Nanobody substitutions against a Sel1 repeat-containing protein

The target is a Sel1 repeat-containing protein from Pseudoduganella namucuonensis: MFSVYSIQTANAAQWSTTTGTMYSWEDAYRHCANMRAAGRSDWRLPTALELNDRYKNSMSKPAWNPNGSQIDWLWSISKKDGGPYFLVNVNNGARSWDNNRRAFLTCVSDSTIDPNSWLEDADGAKKIKDWARVVKIIAPEAKKNNPEALVFLGKLTFDGTGVQKNEDEAFKLYMAAAKQGQAIGQLSIAALYELGRGTGKDIKSAIYWYEKAAAQNEPGAADAAARLRNAR

The starting nanobody, numbered sequentially along its chain, is: QVQLVESGGGLVQPGGSLRLSCAASRSPLFFFDMGWYRQAPGKERESVASHYSFLGTDYADSVKGRFTISRDNAKNTVYLQMNSLKPEDTAVYYCTTRLGGRPDGSWGQGTQVTVSS

Structure prediction before any mutation:
């Protein structure tokens, strides 16, 4: 059980003991996602930034090698250029991206070190097709009106993936993103007006929103607007 | 309701290539998840390639590296580029929209691909 002071100092991330066994990336992601420890259920694999920050700022490094074992590389949820996942070396903070291996892990809870961690975590959940977890991660961000989260949740809500299908609610989510200038949200709202899904069919509004997306060079938006103008 | 037209099938020799097309006349395909499926005689229909709107693509293991799904939003068309074709690729190929990870019943009519010497 935590003391109040332990909880108050949790502006610093809380970390699990580094494992003595190695995992595939997918098993590592699941391990942290399923961890229930210290009264918390928000555990996850850390981002590479969080691991590097821990290395840099750890004055009394925990025994990452508690018996002199060969603990060296830790998995992260951060990708190199959309491709393989970064690993971070516990001994020197170096990064690698050799994913044709198993590696060790440590889990993190309640970290604010990387404000974009939710996006990488959600992408990881998507990779393993844990759609309920995707929704758990992105819904709070959508509630904060983050346009990327709104589009993502809009798609999941339209599809009924990880959340109950609701086209009316999806329309509202996409519209909230579109009003902030999010190009995918604008393209999606235009399509919904064109199709009459989640809203009444409204070709004039569809053209309007396609033109907003086209102004941002969203592929296909200008052609869609032209198609609708020529059909009228 | 999405209306789909498939084309591009035919007879080809092993090692050859074909490009299948899936076009819609009345709906913005970019908004929908799309799937290519195939059914060989005496076999169940299987997923070949999926394009998840705004979220990426996925392929059956048997076609990875040989098949590529793409779309051309200006032409409102989804393509399946099939390279290095093998006799086991012989099947009727179907495109459809997907909803909730499943085909939603908006099937094209299918196009025959036959790979033989």
């Amino acid at each position: 059980m935590f003391s109040v002071y332990s909880i108050q100092t949790a502006n610093a991330a809380q970390w699990s003991t580094t494992t003595g066994t190695m995992y595939s990336w997918e098993d590592a992601y699941r391990h942290c996602a399923n961890m229930r420890a210290a009264g918390r259920s928000d555990w996850r694999l850390p981002t590479a930034l969080e691991l590097n920050d821990r290395y840099k700022n750890s004055m009394s490094k925990p025994a990452w090698n508690p018996n002199g074992s060969q603990i060296d590389w830790l998995w992260s949820i951060s990708k190199k250029d959309g491709g393989p996942y970064f690993l971070v070396n516990v001994n020197n903070g170096a990064r690698s991206w050799d994913n044709n291996r198993r590696a060790f892990l440590t889990c993190v809870s309640d970290s604010t070190i990387d404000p974009n961690s939710w996006l990488e975590d959600a992408d990881g959940a998507k990779k393993i097709k844990d759609w309920a977890r995707v929704v758990k991660i992105i819904a709070p961000e959508a509630k904060k009106n983050n346009p990327e989260a709104l589009v993502f949740l809009g798609k999941l809500t339209f599809d009924g993936t990880g959340v109950q299908k609701n086209e009316d609610e999806a329309f509202k989510l996409y519209m909230a993103a579109a009003k902030q200038g999010q190009a995918i949200g604008q393209l999606s709202i235009a399509a919904l007006y064109e199709l009459g899904r989640g809203t009444g069919k409204d070709i004039k509004s569809a053209i309007y929103w396609y033109e907003k997306a086209a102004a941002q060079n969203e592929p296909g938006a200008a052609d869609a607007a032209a198609r609708l103008r020529n059909a009228r | 309701q999405v209306q789909l037209v498939e084309s591009g099938g035919g007879l080809v020799q092993p090692g050859g290539s074909l490009r299948l097309s899936c076009a819609a006349s009345r709906s913005p395909l970019f908004f929908f998840d799309m799937g290519w499926y195939r059914q060989a005689p005496g076999k169940e229909r299987e997923s070949v390639a999926s394009h998840y709107s705004f979220l990426g693509t996925d392929y059956a293991d048997s076609v990875k590296g040989r098949f590529t799904i793409s779309r051309d939003n200006a032409k409102n068309t989804v393509y399946l580029q099939m390279n290095s074709l093998k006799p086991e690729d012989t099947a009727v190929y179907y495109c459809t929209t997907r909803l909730g990870g499943r085909p939603d019943g908006s099937w094209g009519q299918g196009t025959q691909v036959t790979v033989s010497s």

All structures and changes in binding described here are predictions, not measurements.

Would you classify F54→M, in the nanobody's CDR2, as likely affinity-enhancing, affinity-reducing or neutral? It is predicted to be affinity-enhancing. F54 rests against target I184 and L187, whereas methionine lies against V151 and K155. Nanobody L55 also gains target W131 and L156, and nanobody L99 gains R197. The flexible, unbranched side chain may let CDR2 settle more closely onto the helices. This mutant becomes the parent sequence.

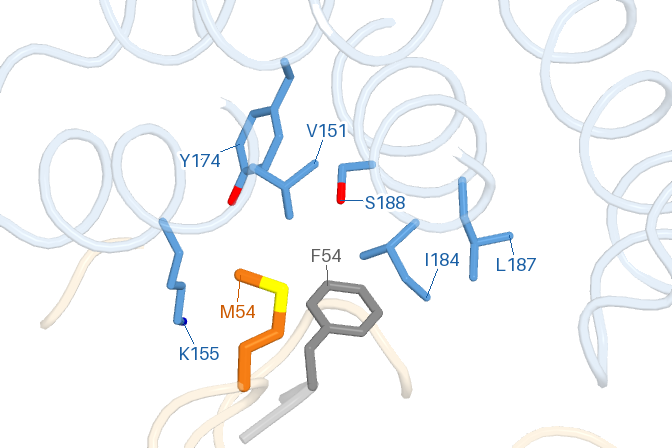
F54→M near target V151, K155, I184 and L187, with the old side chain gray, the new one orange and target residues blue. Dashes in these pictures mark polar contacts in a single prediction; some don't hold up in repeat predictions, and the text doesn't count them.

Could P28→A, in CDR1, weaken the modelled interaction? Yes, it likely weakens it greatly. Proline sits against target A191 and E194, while the alanine mutant has no reliable placement on the target. The ring probably supplies both a compact contact and a restraint on the loop's shape.

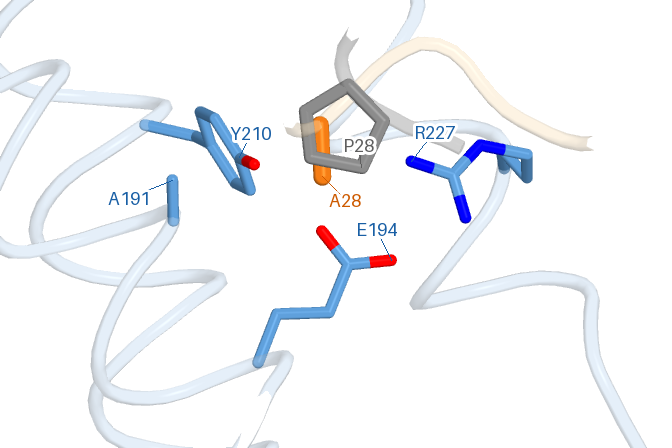
P28→A with target A191, E194, Y210 and R227.

Is M54→R, in CDR2, expected to keep, gain or lose binding? It is likely to lose binding. Arginine trades target V151 and K155 for I184 alone, and the nanobody's L55, L99 and G100 lose their respective contacts with target L156, R197 and K165. A positive charge may be unwelcome beside K155, where neutral methionine fits.

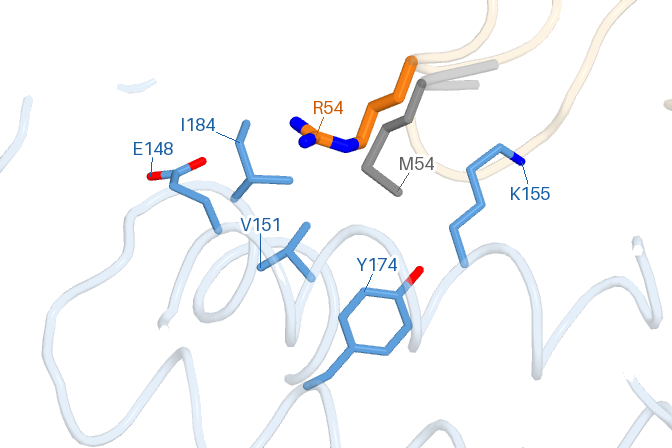
M54→R with target V151, K155 and I184.

How would you classify the predicted effect of G100→K, in CDR3? It is affinity-reducing in the model. Glycine's backbone hydrogen-bonds to target K165, but lysine finds no lasting partner. Nanobody L99 loses target F158 and R197, and F31 exchanges target Y174 for L195. Nanobody R102 gains a salt bridge to target D159 but also approaches the like-charged K155. The added side chain appears to rearrange CDR3.

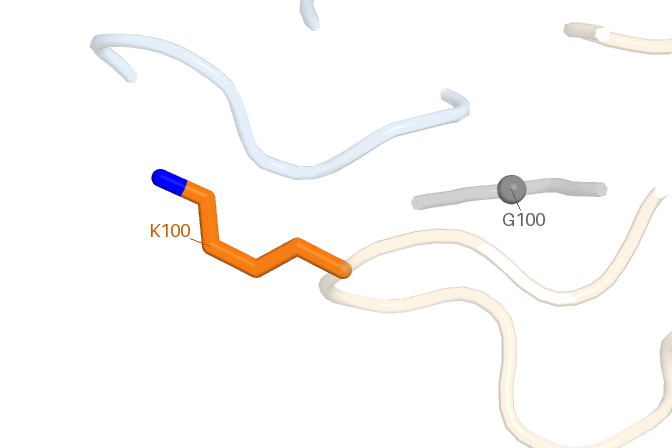
G100→K, with the earlier nanobody laid onto the new pose and no target residue near enough to draw.

Could L55→W, in CDR2, weaken the predicted interaction? Yes, it likely does. Both side chains touch target F152, K155 and L156, but tryptophan reaches K126 in place of W131. The nanobody's F30, L99 and G100 also lose target A191, R197 and K165, respectively, suggesting that the larger ring disturbs the fit elsewhere.

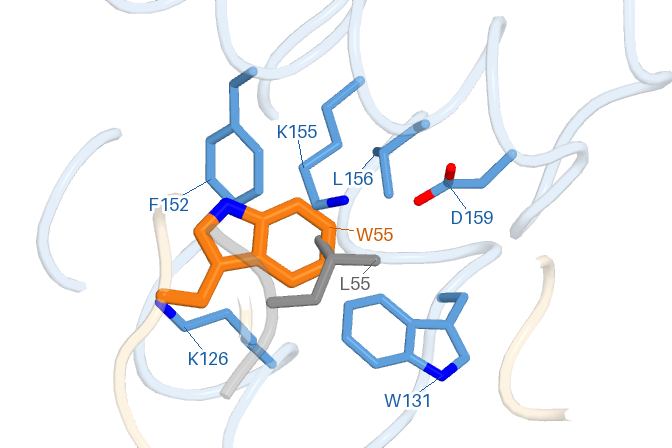
L55→W with target K126, W131, F152, K155 and L156.

Should F31→L, in CDR1, be expected to keep, gain or lose binding? It is likely to lose a great deal. Phenylalanine nestles among target F158, Y174, S188, A191 and L192, and with leucine no convincing complex emerges. Hydrophobicity alone seems insufficient, as this pocket may need the reach and flat face of a ring.

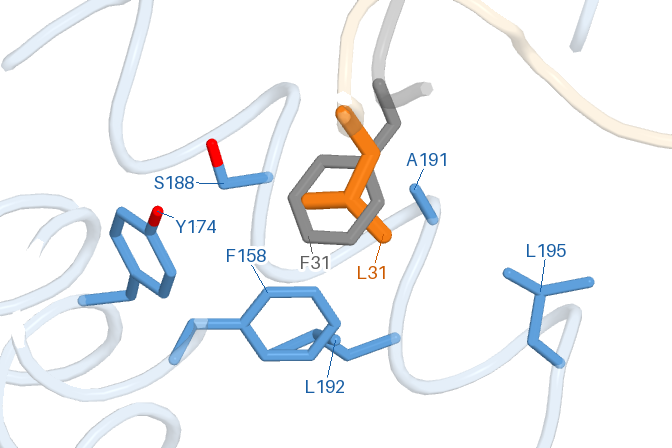
F31→L with target F158, Y174, S188, A191 and L192.

Is R102→D, in CDR3, best classified as likely affinity-enhancing, affinity-reducing or neutral? It is predicted to be strongly affinity-reducing. Arginine has no persistent target contact in this parent sequence, yet reversing its charge leaves the nanobody's placement uncertain. The contacts do not explain this result.

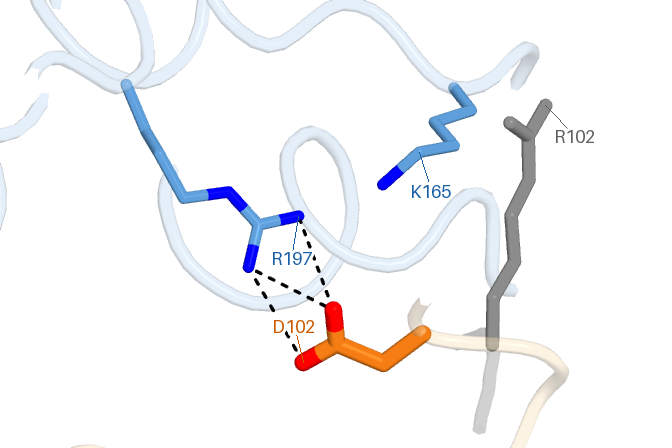
R102→D with target K165 and R197.

Could F30→H, in CDR1, weaken the modelled interaction? That is unlikely; it is predicted to strengthen it. Phenylalanine lies against target L187, A191 and Y210. Histidine keeps L187, gives up A191 and forms a hydrogen bond with Y210. A polar ring plausibly suits a spot that offers both a hydrophobic surface and a tyrosine hydroxyl. F30→H joins F54→M in the parent sequence.

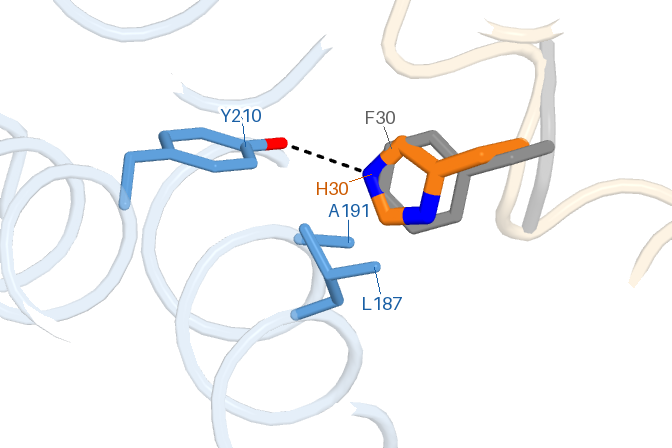
F30→H with target L187, A191 and Y210.

Would you expect L99→Y, in CDR3, to keep, gain or lose binding? A large loss is predicted. Leucine touches target F158 and R197, while tyrosine retains R197 but moves from F158 to L195. The longer, rigid side chain may be unable to tuck in beside F158, which also lines the pocket for nanobody F31.

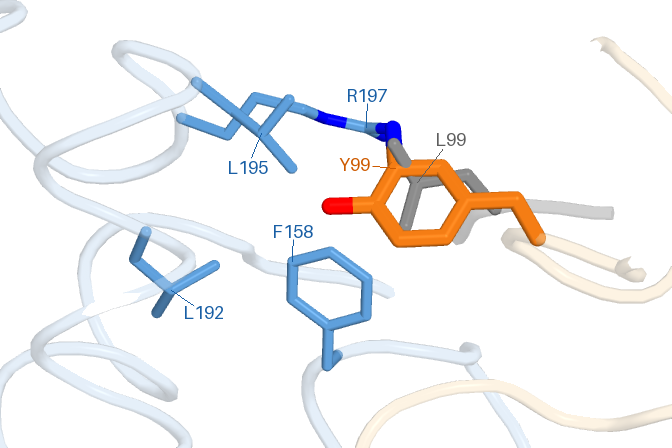
L99→Y with target F158, L192, L195 and R197.

How would you classify the expected effect of D58→R, in CDR2? It is strongly affinity-reducing in the model. Aspartate forms a salt bridge with target K129, and arginine holds no consistent contact. The nanobody shifts, with P28 losing target E194 and H30 losing its hydrogen bond to target Y210. Turning attraction into repulsion probably releases an anchor, with effects as far away as CDR1.

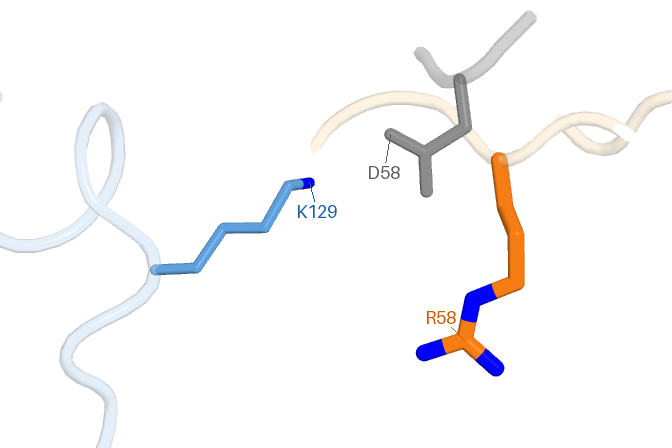
D58→R with target K129.

Could G100→N, in CDR3, weaken the predicted interaction? Yes, it likely weakens it. The backbone hydrogen bond to target K165 gives way to hydrogen bonds with target T161 and the backbone of D159. These new bonds do not compensate, perhaps because the loop prefers a shape that glycine adopts more easily than either asparagine or lysine.

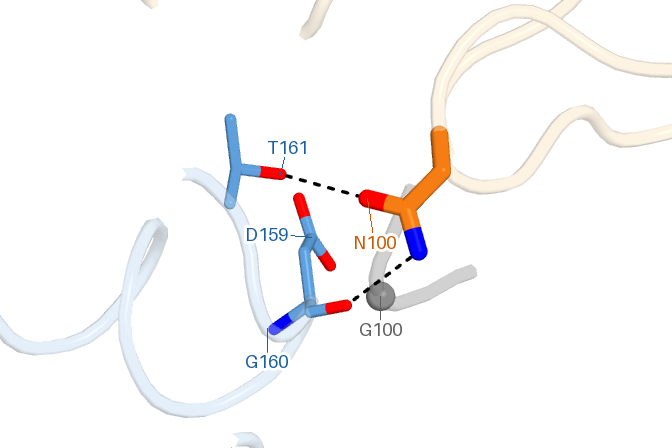
G100→N with target D159, G160 and T161, the earlier nanobody laid onto the new pose.

With H30 now in the parent sequence, is L55→W expected to keep, gain or lose binding? It is likely to keep it at about the same level. Tryptophan again swaps target W131 for K126 while retaining F152, K155 and L156. This time nanobody L99 gains target D159, and nanobody M54 loses a backbone hydrogen bond to K126. The cost of the bulkier ring may depend on the rest of the binder, but it brings no advantage in either setting, so L55 stays.

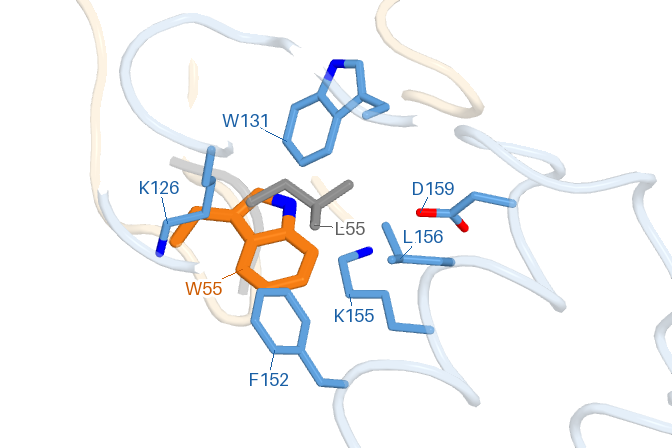
L55→W with target K126, W131, F152, K155 and L156.

Would you classify G100→R, in CDR3, as likely affinity-enhancing, affinity-reducing or neutral? It is predicted to be strongly affinity-reducing. Glycine hydrogen-bonds to target K165, whereas the arginine mutant yields no dependable complex. Positive charge near K165 may contribute, but neutral asparagine also fares poorly, so limited room or backbone freedom is the likelier shared cause.

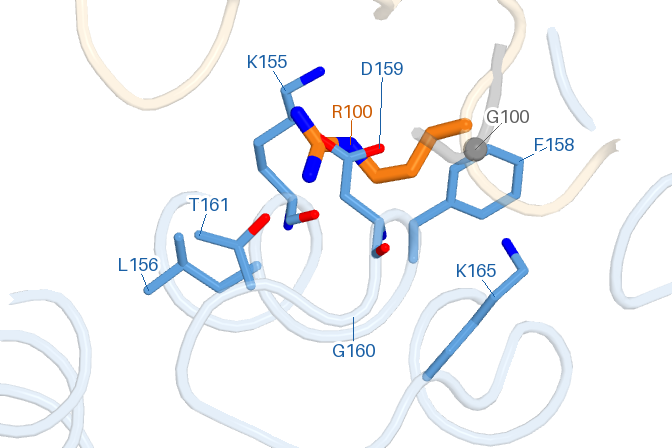
G100→R laid onto the earlier design's pose, with target F158, D159, T161 and K165.

Could P28→R, in CDR1, weaken the modelled interaction? Yes, a severe weakening is predicted. Proline contacts target A191, E194 and L195, and with arginine the nanobody cannot be placed with any assurance. Since small alanine and long arginine both fare badly, proline's particular shape and stiffness probably matter.

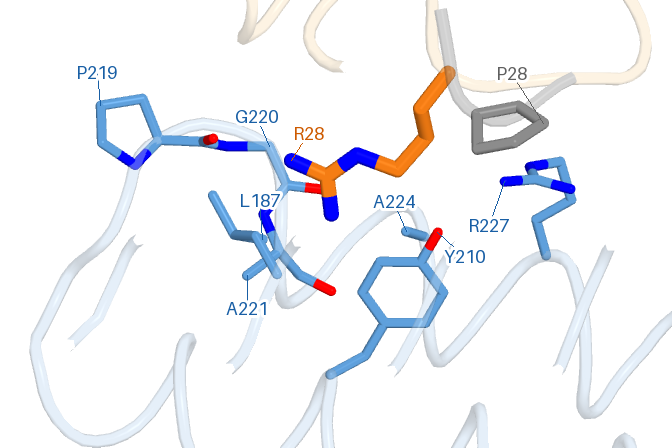
P28→R laid onto the earlier design's pose, with target L187, Y210, P219 and R227.

The best design overall carries F30→H/F54→M. It is predicted to bind far better than the starting nanobody, although its modelled interface is only moderately certain.

Its sequence is: QVQLVESGGGLVQPGGSLRLSCAASRSPLHFFDMGWYRQAPGKERESVASHYSMLGTDYADSVKGRFTISRDNAKNTVYLQMNSLKPEDTAVYYCTTRLGGRPDGSWGQGTQVTVSS

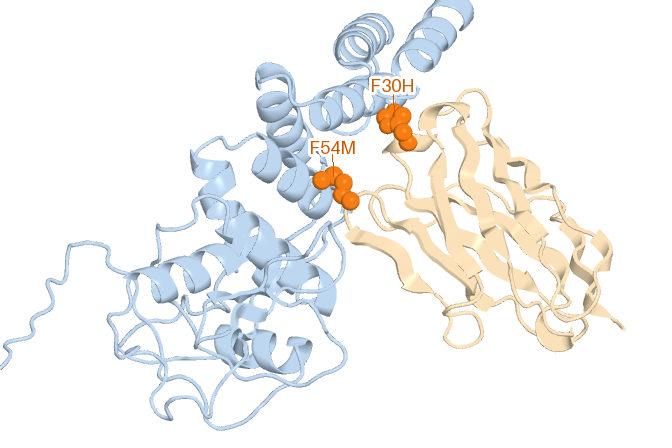
The final complex, with the target pale blue, the nanobody pale orange and the side chains that differ from the start as orange spheres.

The predictions favor a binder that covers the target's helices with closely fitted, mostly hydrophobic side chains. In CDR1, that means proline at 28 against target A191, E194 and L195, phenylalanine at 31 in the pocket around F158 and L192, and histidine at 30 to hydrogen-bond with Y210. CDR2 does best with flexible, neutral methionine at 54 beside target V151 and K155, leucine at 55 against W131, F152 and L156, and a negative charge at 58 facing K129. CDR3 is best served by leucine at 99 beside target F158 and R197, and by glycine at 100, whose backbone meets K165.

The same predictions argue against replacing nanobody P28 or G100, shrinking F31, or putting a large ring at 99, and they show no gain from one at 55. Arginine at 54 or 58 and aspartate at 102 are also best avoided.